The nanobody covered a mostly helical surface of a NusB/RsmB/TIM44 domain-containing protein from unclassified Alphaproteobacteria. That surface mixed hydrophobic side chains with glutamates and exposed backbone, and extended to the end of the target's chain. All structures and binding effects described here were inferred by computation, not observed.

Target sequence: MVGSGQLNKDITLARISSIQGLYELEICGADDSKTMFDIINHRYEDNLDPKDTLPDKGMLGILIEGVSSNKSELDRIVSLCLDGDKSIQNIDILLLIILRAGVYELTSLNTPKPVVIDEYVKVTKSFYLGKEGGFVNGVLDKIGSNLPSIKEKFSVSG

Starting nanobody: EVQLVESGGGLVQPGGSLRLSCAASGSIYGTISSAWYRQAPGKGRELVAGIKNILSTNYADSVKGRFTISRDNAKNTLYLQMNSLRPEDTAVYYCAFEVYLDYSGKAELYWGQGTLVTVSS

Predicted starting complex, target first:
């Protein structure tokens, strides 16, 4: 398939940029998601090279807002699918943020599971050189495969 | 453009059960929230039960333990299982979806036309 990857560069870059914004929200505090969206967006506007691909503004906004607004529930979902002695408290915070975004896209957006997994493995490899891509793949695959039973655990009779 | 169609309302005796459905048609990229509201004659519209994006649910105090909200993403359908119905549950029930239609980041709110539930002897 020739050339199709170029058409989605701005969406992939929006995923990568959202991770950076979410990390800054997590570590630096104080700023809200709308302010972080503006900061990230201005970085790209200020460094315009005519050849540069820019992150898609809409997708960047969706991910920053959606992930930051649902952090505790995303962490609960992630924790249900962690293996062995891994927990929310002992995995690297940047890796947790990547998992949060992947889970948000799996559960709240209509991106097909194979696309979510492929994209967040790519995102992981933009930040890590080791085996972290395989870890993200495994966790997101497990969440996607068990989504109905996970949803039942969060349903509370009124 | 999204359209919401409610169904499942009707007349039921006290203590009975009904299952409301709300089918969303059209292209939806993502769902921010979905909820059931109700409006009794002469009263304002009140939240009955809601689901946020991830599955966090909340219920009005008056329906806790009796009503269960759920969503089937494959069918784009929101459900309300209503058990142990009481005369004070009589109302027109409306569904609402807050969604993204595409990657634009613009949230849109849609309402159904309503389905009547009457709980009477």
């Amino acid at each position: 398939m020739v050339g199709s990857g170029q058409l989605n560069k701005d969406i992939t870059l929006a995923r990568i940029s959202s991770i950076q914004g979410l990390y800054e929200l997590e570590i630096c505090g104080a700023d809200d998601s709308k302010t972080m969206f503006d900061i990230i967006n201005h970085r790209y506007e200020d460094n315009l090279d005519p050849k540069d691909t820019l992150p898609d503004k809409g997708m960047l906004g969706i991910l920053i807002e959606g992930v930051s607004s649902n952090k505790s529930e995303l962490d609960r979902i992630v924790s249900l699918c962690l293996d062995g002695d891994k927990s929310i408290q002992n995995i690297d915070i940047l890796l947790l943020i990547i998992l949060r975004a992947g889970v948000y896209e799996l559960t709240s957006l209509n991106t097909p599971k194979p696309v979510v997994i492929d994209e967040y493995v790519k995102v992981t490899k933009s930040f890590y050189l080791g085996k972290e891509g395989g870890f993200v793949n495994g966790v997101l695959d497990k969440i996607g495969s068990n989504l109905p039973s996970i949803k039942e655990k969060f349903s509370v009779s009124g | 453009e999204v359209q919401l169609v409610e169904s499942g309302g009707g007349l039921v005796q006290p203590g009975g059960s009904l299952r409301l459905s709300c089918a969303a048609s059209g292209s939806i990229y993502g769902t921010i929230s979905s909820a059931w509201y109700r409006q009794a004659p002469g009263k304002g519209r009140e939240l009955v039960a809601g689901i946020k994006n991830i599955l966090s649910t909340n219920y009005a105090d008056s329906v806790k333990g009796r009503f269960t909200i759920s969503r089937d993403n494959a069918k784009n359908t929101l459900y309300l299982q209503m058990n142990s119905l009481r005369p004070e549950d009589t109302a027109v029930y409306y569904c609402a979806f807050e969604v993204y239609l595409d990657y634009s980041g613009k949230a849109e709110l849609y309402w159904g036309q309503g389905t009547l539930v009457t709980v009477s002897s």

Residues are numbered sequentially along each chain, without an antibody numbering scheme. At the start, the binder's CDR1 loop lay along target residues Ser108 to Asn110, CDR2 met the helix bearing Glu73 and Ile77, and CDR3 reached Ile11, Met59 and Ile62. Each variant was made from, and compared with, the best design so far, called the incumbent. All changes were in the binder.

The first variant changed tyrosine 103 to methionine in CDR3. It ranked better and became the incumbent. Methionine kept the contact with target Ile11 and the backbone hydrogen bond to Met59, although it no longer packed against Met59. In CDR2, binder Lys52 and Asn53 gained hydrogen bonds to the target's Ser69 backbone and Glu73, respectively. A flexible side chain may have let the whole binder settle more comfortably.

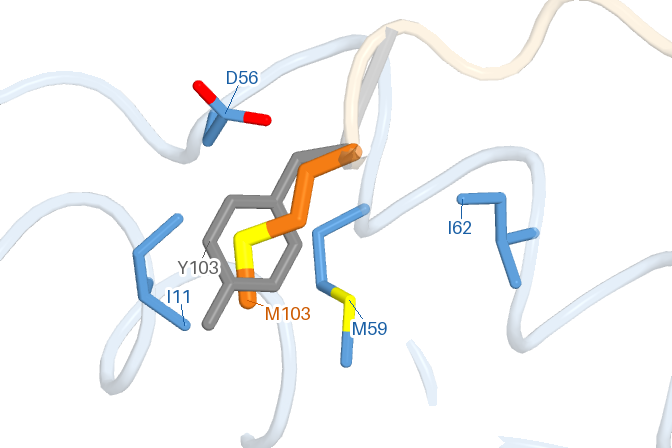
Tyrosine 103 to methionine near target Ile11, Asp56, Met59 and Ile62, with the old side chain gray, the new one orange and target residues blue. These views use one predicted model apiece and draw its polar contacts as dashes; only those that persist from model to model count as bonds in the text.

Changing threonine 31 to asparagine, tyrosine 100 to tryptophan and glycine 105 to asparagine sent computed binding far down. Locally, things looked promising: binder Trp100 added a hydrogen bond to target Tyr104, and Asn105 reached the target's Gly58, Gly61 and Ile62. However, binder Lys52 and Asn53 lost hydrogen bonds, so gains in CDR3 may have come at the expense of CDR2.

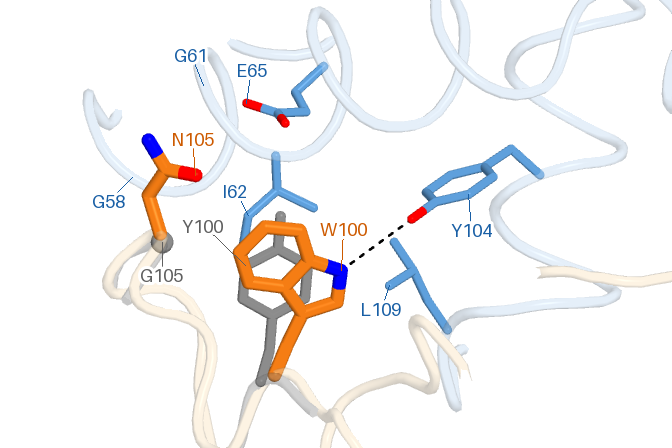
Tyrosine 100 to tryptophan and glycine 105 to asparagine, near target Gly61, Ile62 and Tyr104.

The next variant combined tyrosine 29 to isoleucine in CDR1 with leucine 55 to lysine in CDR2, and ranked far worse. No reliable binding arrangement emerged. The tyrosine had covered target Met59, Ile62 and Leu109, while the leucine had rested against Ile77 and Phe154. Both hydrophobic patches were affected at once, so their contributions could not be separated.

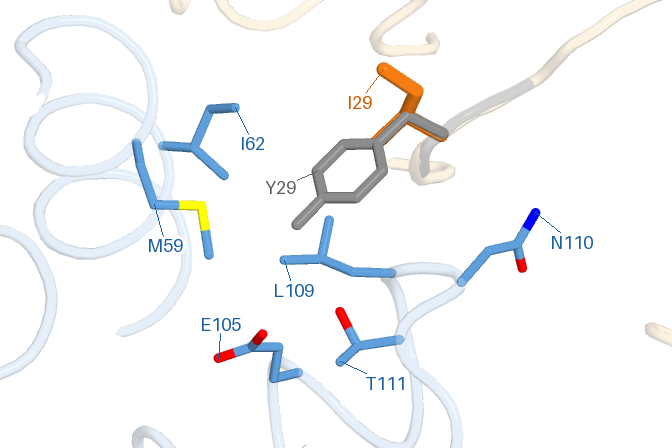
Tyrosine 29 to isoleucine, overlaid on the earlier pose, near target Met59, Ile62 and Leu109.

Tyrosine 59 to phenylalanine, in CDR2, was predicted to be tolerated, ranking about level with the incumbent, which stayed. Removing the hydroxyl cost a hydrogen bond to the backbone of target Val156, but the ring still lay against Ser157 and Gly158. That bond apparently contributed little, as is common where water can replace a partner.

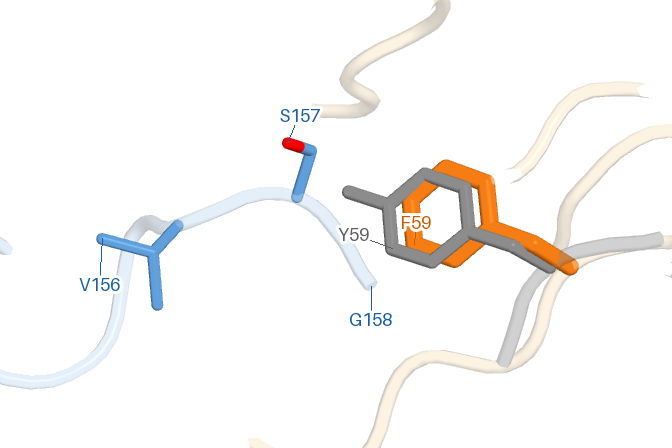
Tyrosine 59 to phenylalanine beside target Val156, Ser157 and Gly158.

A CDR3 variant with tyrosine 100 to histidine, aspartate 102 to asparagine and serine 104 to aspartate underperformed in silico. Histidine still met target Ile62, and the other changed positions remained peripheral. The clearest losses were again in CDR2, where binder Asn53 gave up hydrogen bonds to target Glu73, Thr107 and Ser108.

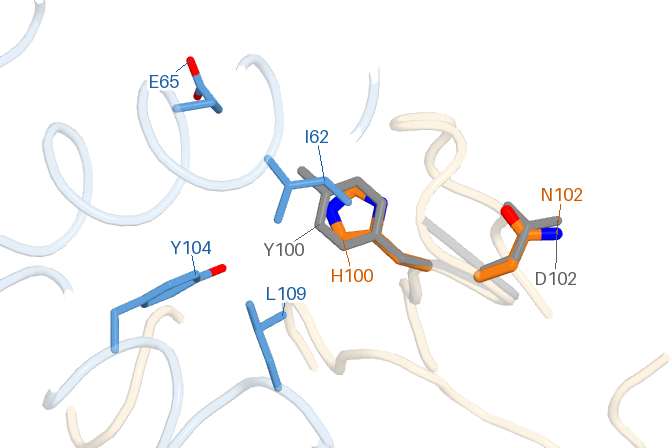
Tyrosine 100 to histidine and aspartate 102 to asparagine, near target Ile62, Glu65 and Tyr104.

Asparagine 53 to glycine, together with leucine 55 to isoleucine, gave a better predicted binder, and both changes were carried forward. Glycine surrendered those same hydrogen bonds, so they were evidently dispensable. Isoleucine preserved the leucine's contacts with target Glu73, Ile77 and Phe154. The contacts did not explain the gain, although a flexible glycine near a branched side chain might have suited the loop's shape.

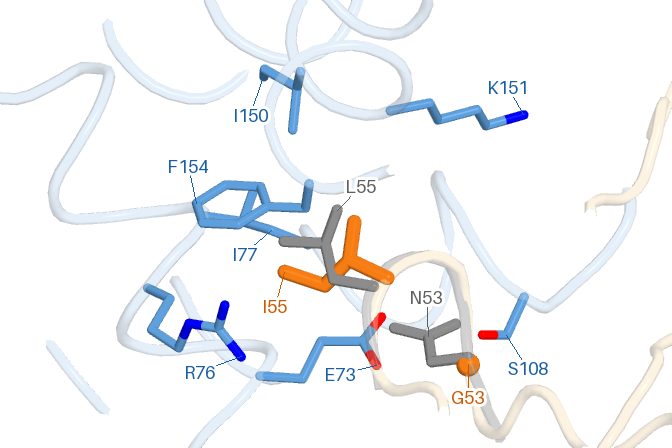
Leucine 55 to isoleucine and asparagine 53 to glycine, near target Glu73, Ile77, Ser108 and Phe154.

With glycine 53 to arginine, tyrosine 100 to leucine and glycine 105 to phenylalanine, the design ranked far worse. Binder Arg53 formed a salt bridge with target Glu65, and Phe105 reached the target's Phe37. But the binder shifted, Leu100 left target Ile62, and CDR1 lost its backbone hydrogen bonds to Asn110. The new interactions probably could not repay that displacement.

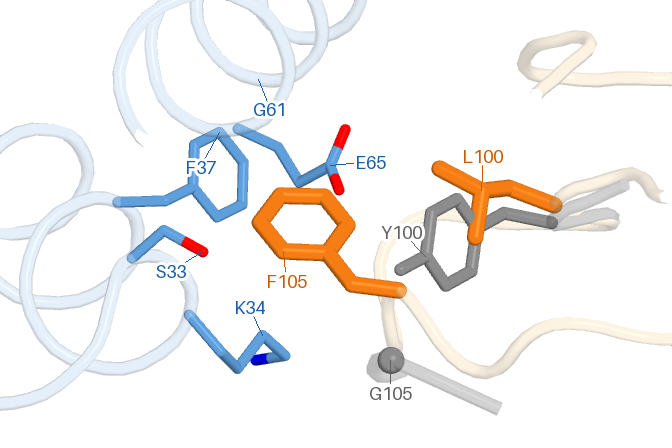
Glycine 105 to phenylalanine and tyrosine 100 to leucine, with the old binder overlaid on the new pose, near target Phe37, Gly61 and Glu65.

Threonine 31 to isoleucine, serine 56 to tyrosine and glycine 105 to tryptophan together outperformed the incumbent in silico and replaced it. Binder Ile31 kept the backbone bond to target Ser108, while Tyr56 traded a side-chain hydrogen bond to Glu73 for packing against Glu73 and Phe154. The tryptophan spread over the target's Phe37, Gly58, Gly61, Ile62 and Glu65, hydrogen bonding to Glu65 and the Gly61 backbone. Glycines leave room on a helix for a broad ring, which makes this fit plausible, but no single change could be credited.

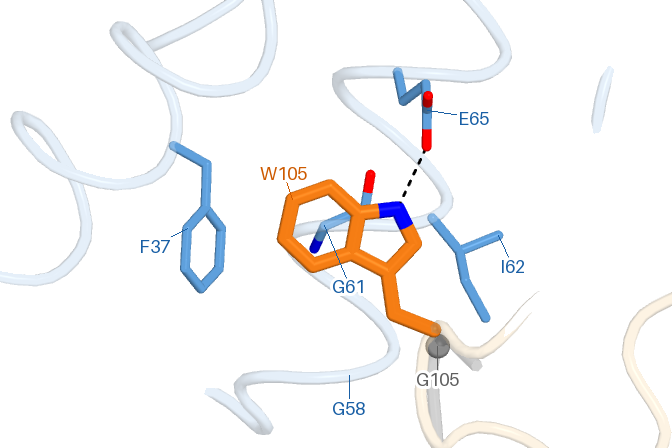
Glycine 105 to tryptophan among target Phe37, Gly58, Gly61, Ile62 and Glu65.

Tyrosine 29 to glutamine, isoleucine 31 to serine and isoleucine 55 to lysine were jointly predicted to be severely damaging. The binder could not be placed with confidence. Each change made a side chain more polar, and those at 29 and 55 had been covering hydrophobic target surface, the likelier source of trouble.

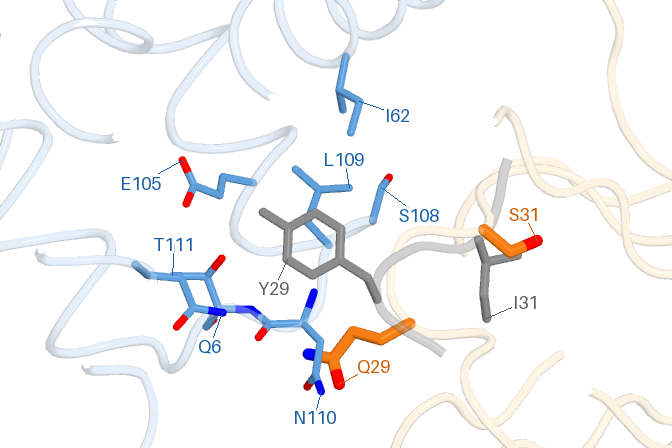
Tyrosine 29 to glutamine and isoleucine 31 to serine, overlaid on the earlier pose, near target Ile62, Ser108 and Leu109.

Isoleucine 54 to lysine, alone, made a far poorer predicted binder, with no dependable docking position. This CDR2 isoleucine had nestled among target Asn70, Glu73, Leu74, Ile77 and Thr107. Lysine might seem a good match for the glutamate, but its charge probably faced burial in a largely hydrophobic recess.

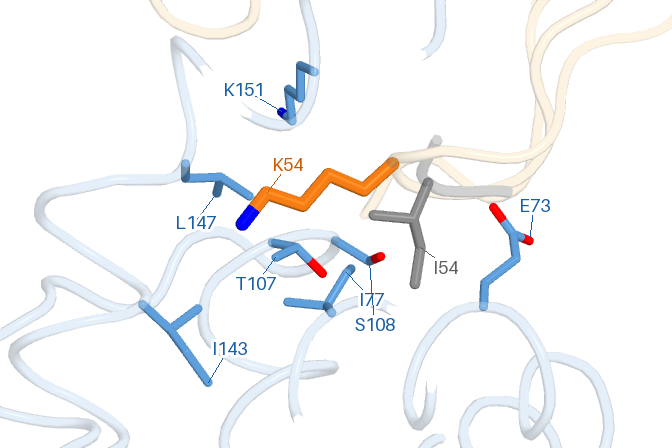
Isoleucine 54 to lysine, overlaid on the earlier pose, near target Glu73, Ile77, Thr107 and Lys151.

Computed binding also fell steeply when tyrosine 29 to arginine was tried by itself, and the complex became uncertain. Arginine could in principle keep the backbone hydrogen bond to target Asn110. The loss therefore pointed to the side chain: a flexible, charged group was presumably a poor cover for the target's Met59, Ile62 and Leu109.

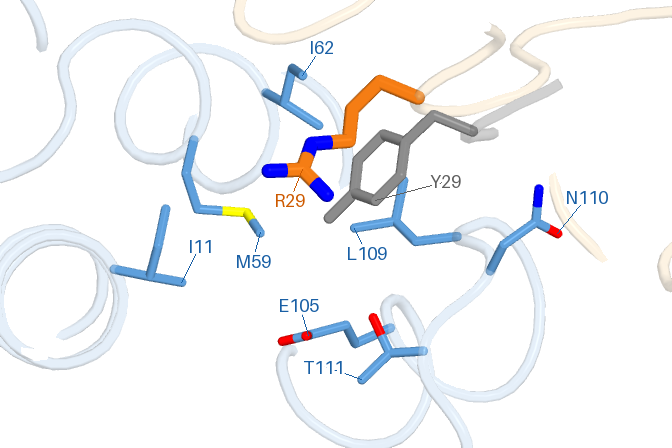
Tyrosine 29 to arginine near target Met59, Ile62, Leu109 and Asn110.

Pairing isoleucine 54 to leucine with tyrosine 59 to lysine produced a variant that ranked far worse. Leucine touched target Thr107 and Lys151 but lost Asn70, Glu73, Leu74 and Ile77. The new lysine only brushed the target's tail, and binder framework residue Asn73 lost its hydrogen bond to the Thr107 backbone. This suggested that shape mattered at 54 as well as hydrophobicity, although the lysine may have shared the blame.

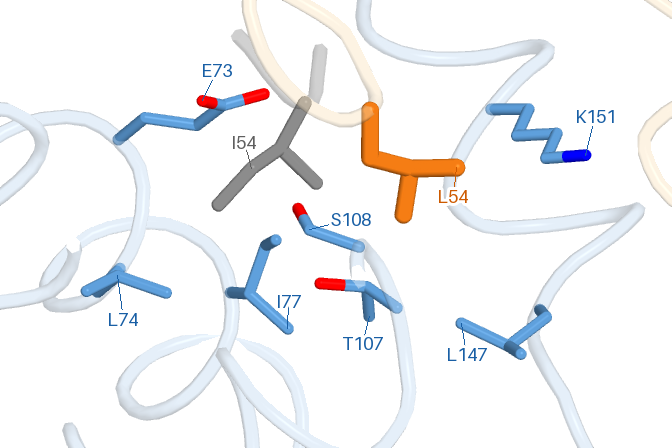
Isoleucine 54 to leucine near target Glu73, Leu74, Ile77, Thr107 and Lys151.

Isoleucine 55 to lysine, now on its own, underperformed badly in silico and yielded no trustworthy complex. Isoleucine had lain against target Glu73, Ile77, Lys151 and Phe154. Lysine would put a positive charge on hydrophobic surface, close to the target's own Lys151 and Arg76. This change might by itself have accounted for the earlier losses in variants carrying it.

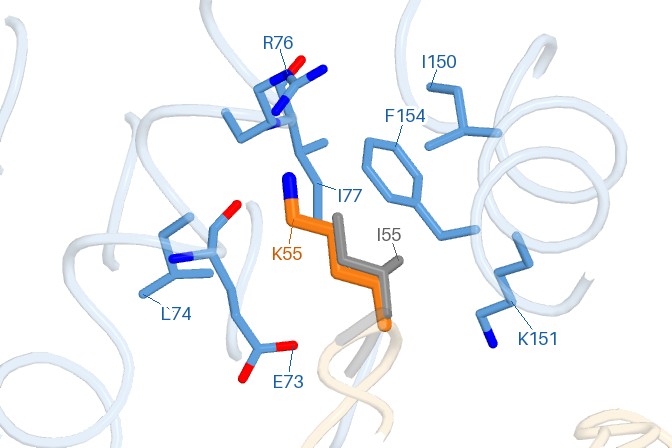
Isoleucine 55 to lysine, overlaid on the earlier pose, near target Arg76, Ile77, Lys151 and Phe154.

A variant carrying tyrosine 29 to histidine, tyrosine 59 to asparagine and tryptophan 105 to isoleucine was a much poorer predicted binder. Histidine retained the backbone bond to target Asn110 but lost the hydrophobic contacts, and asparagine made no lasting contact. Isoleucine reached only target Gly61 and Ile62, without the tryptophan's hydrogen bonds. Smaller side chains had thinned the interface in all three loops.

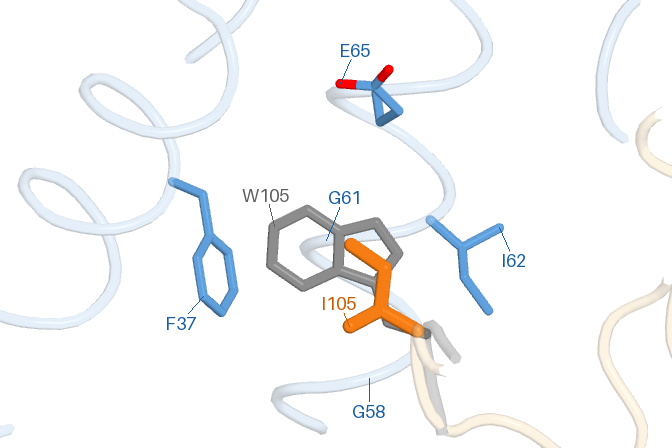
Tryptophan 105 to isoleucine near target Phe37, Gly61, Ile62 and Glu65.

Glycine 53 to asparagine, isoleucine 55 to lysine and tyrosine 100 to tryptophan drove computed binding sharply down, leaving the binder's placement unresolved. The glycine had only grazed target Asn70 and Glu73, and the tyrosine had rested on Ile62. Because lysine at 55 had been so costly alone, this variant revealed little about the other changes.

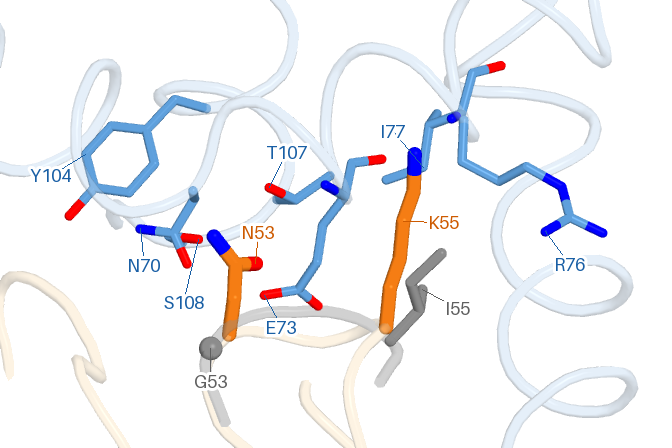
Isoleucine 55 to lysine and glycine 53 to asparagine, overlaid on the earlier pose, near target Asn70, Glu73 and Ile77.

Methionine 103 to tyrosine and tryptophan 105 to glycine restored the starting CDR3, and the result ranked worse. Tyrosine exchanged contact with target Gln6 for contact with Met59, while glycine left the surface around Phe37, Gly61 and Glu65 largely bare. This supported the methionine and tryptophan as a pair, without isolating the tryptophan's share.

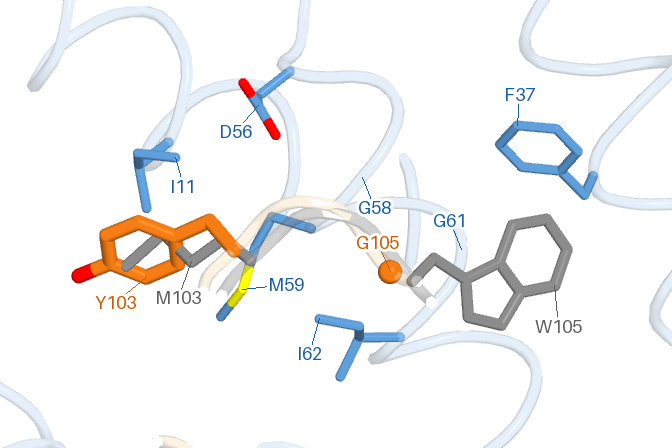
Methionine 103 to tyrosine and tryptophan 105 to glycine, near target Ile11, Phe37, Met59 and Gly61.

The combination of tyrosine 29 to phenylalanine, isoleucine 54 to alanine and tyrosine 56 to aspartate was predicted to be highly damaging. No convincing complex was modelled. Alanine would underfill the recess by target Leu74 and Ile77, and aspartate would bring negative charge near Glu73. Either could have masked whether phenylalanine was acceptable at 29.

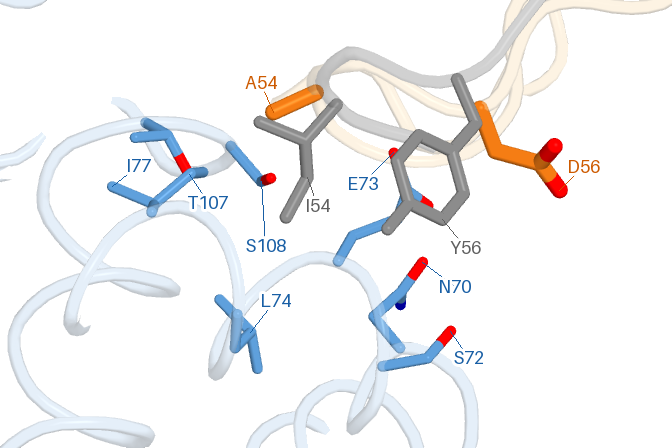
Isoleucine 54 to alanine and tyrosine 56 to aspartate, overlaid on the earlier pose, near target Glu73, Leu74 and Ile77.

Changing isoleucine 54 to histidine, tyrosine 59 to isoleucine and aspartate 102 to tyrosine ranked far worse, again without a well-defined complex. Binder positions 59 and 102 had been marginal, at target Ser157 and Ile62 respectively. A rigid, polar ring replacing the well-enclosed isoleucine was the likeliest cause, though it was not tested alone.

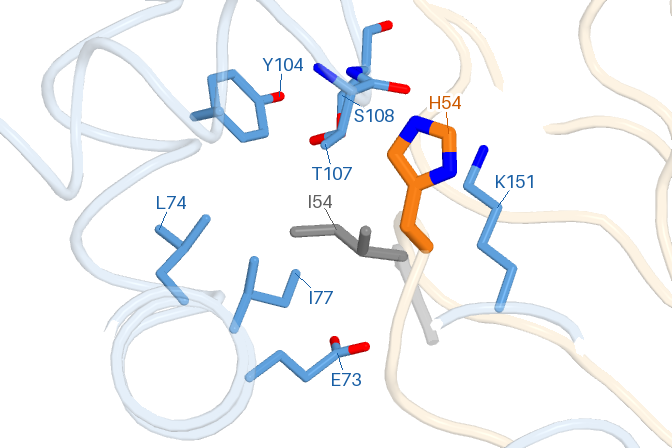
Isoleucine 54 to histidine, overlaid on the earlier pose, near target Glu73, Leu74, Ile77 and Thr107.

The best design overall was the incumbent carrying Ile31, Gly53, Ile55, Tyr56, Met103 and Trp105. It ranked far better than the start, and its interface was predicted with confidence.

Final nanobody: EVQLVESGGGLVQPGGSLRLSCAASGSIYGIISSAWYRQAPGKGRELVAGIKGIIYTNYADSVKGRFTISRDNAKNTLYLQMNSLRPEDTAVYYCAFEVYLDMSWKAELYWGQGTLVTVSS

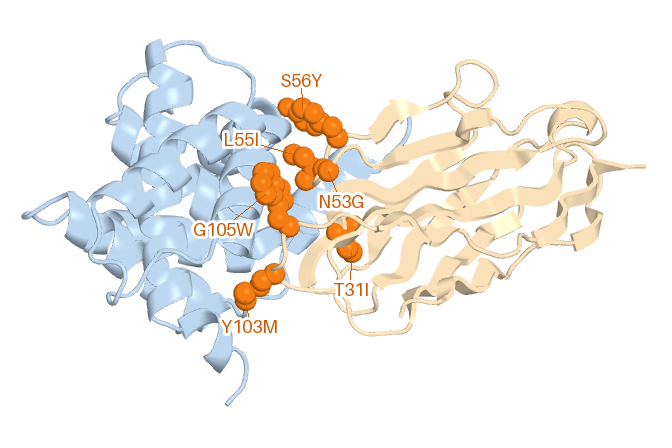
The whole final complex, with the target pale blue, the binder pale orange and side chains that differ from the start as orange spheres.

The predictions favored a binder that covered this target's hydrophobic patches with well-fitted side chains. Binder positions 29, 54 and 55 had the clearest support. They called for tyrosine at 29 over target Met59, Ile62 and Leu109, isoleucine at 54 beside Leu74 and Ile77, and an aliphatic residue at 55 against Ile77 and Phe154. Backbone hydrogen bonds to target Glu73, Ser108 and Asn110 accompanied this packing.

Around that core, the predictions favored methionine at binder position 103 near target Ile11. Tryptophan at 105 over the target's glycine-bearing helix, tyrosine at 56, glycine at 53 and isoleucine at 31 were favored only in combinations. The hydroxyl of binder Tyr59 appeared optional.

The predictions most clearly disfavored positive charge at binder positions 29, 54 and 55, even with target glutamates nearby. Variants that shrank or reshaped the side chain at 54 also fared poorly, as did those that gained new polar contacts while loosening another loop's hold.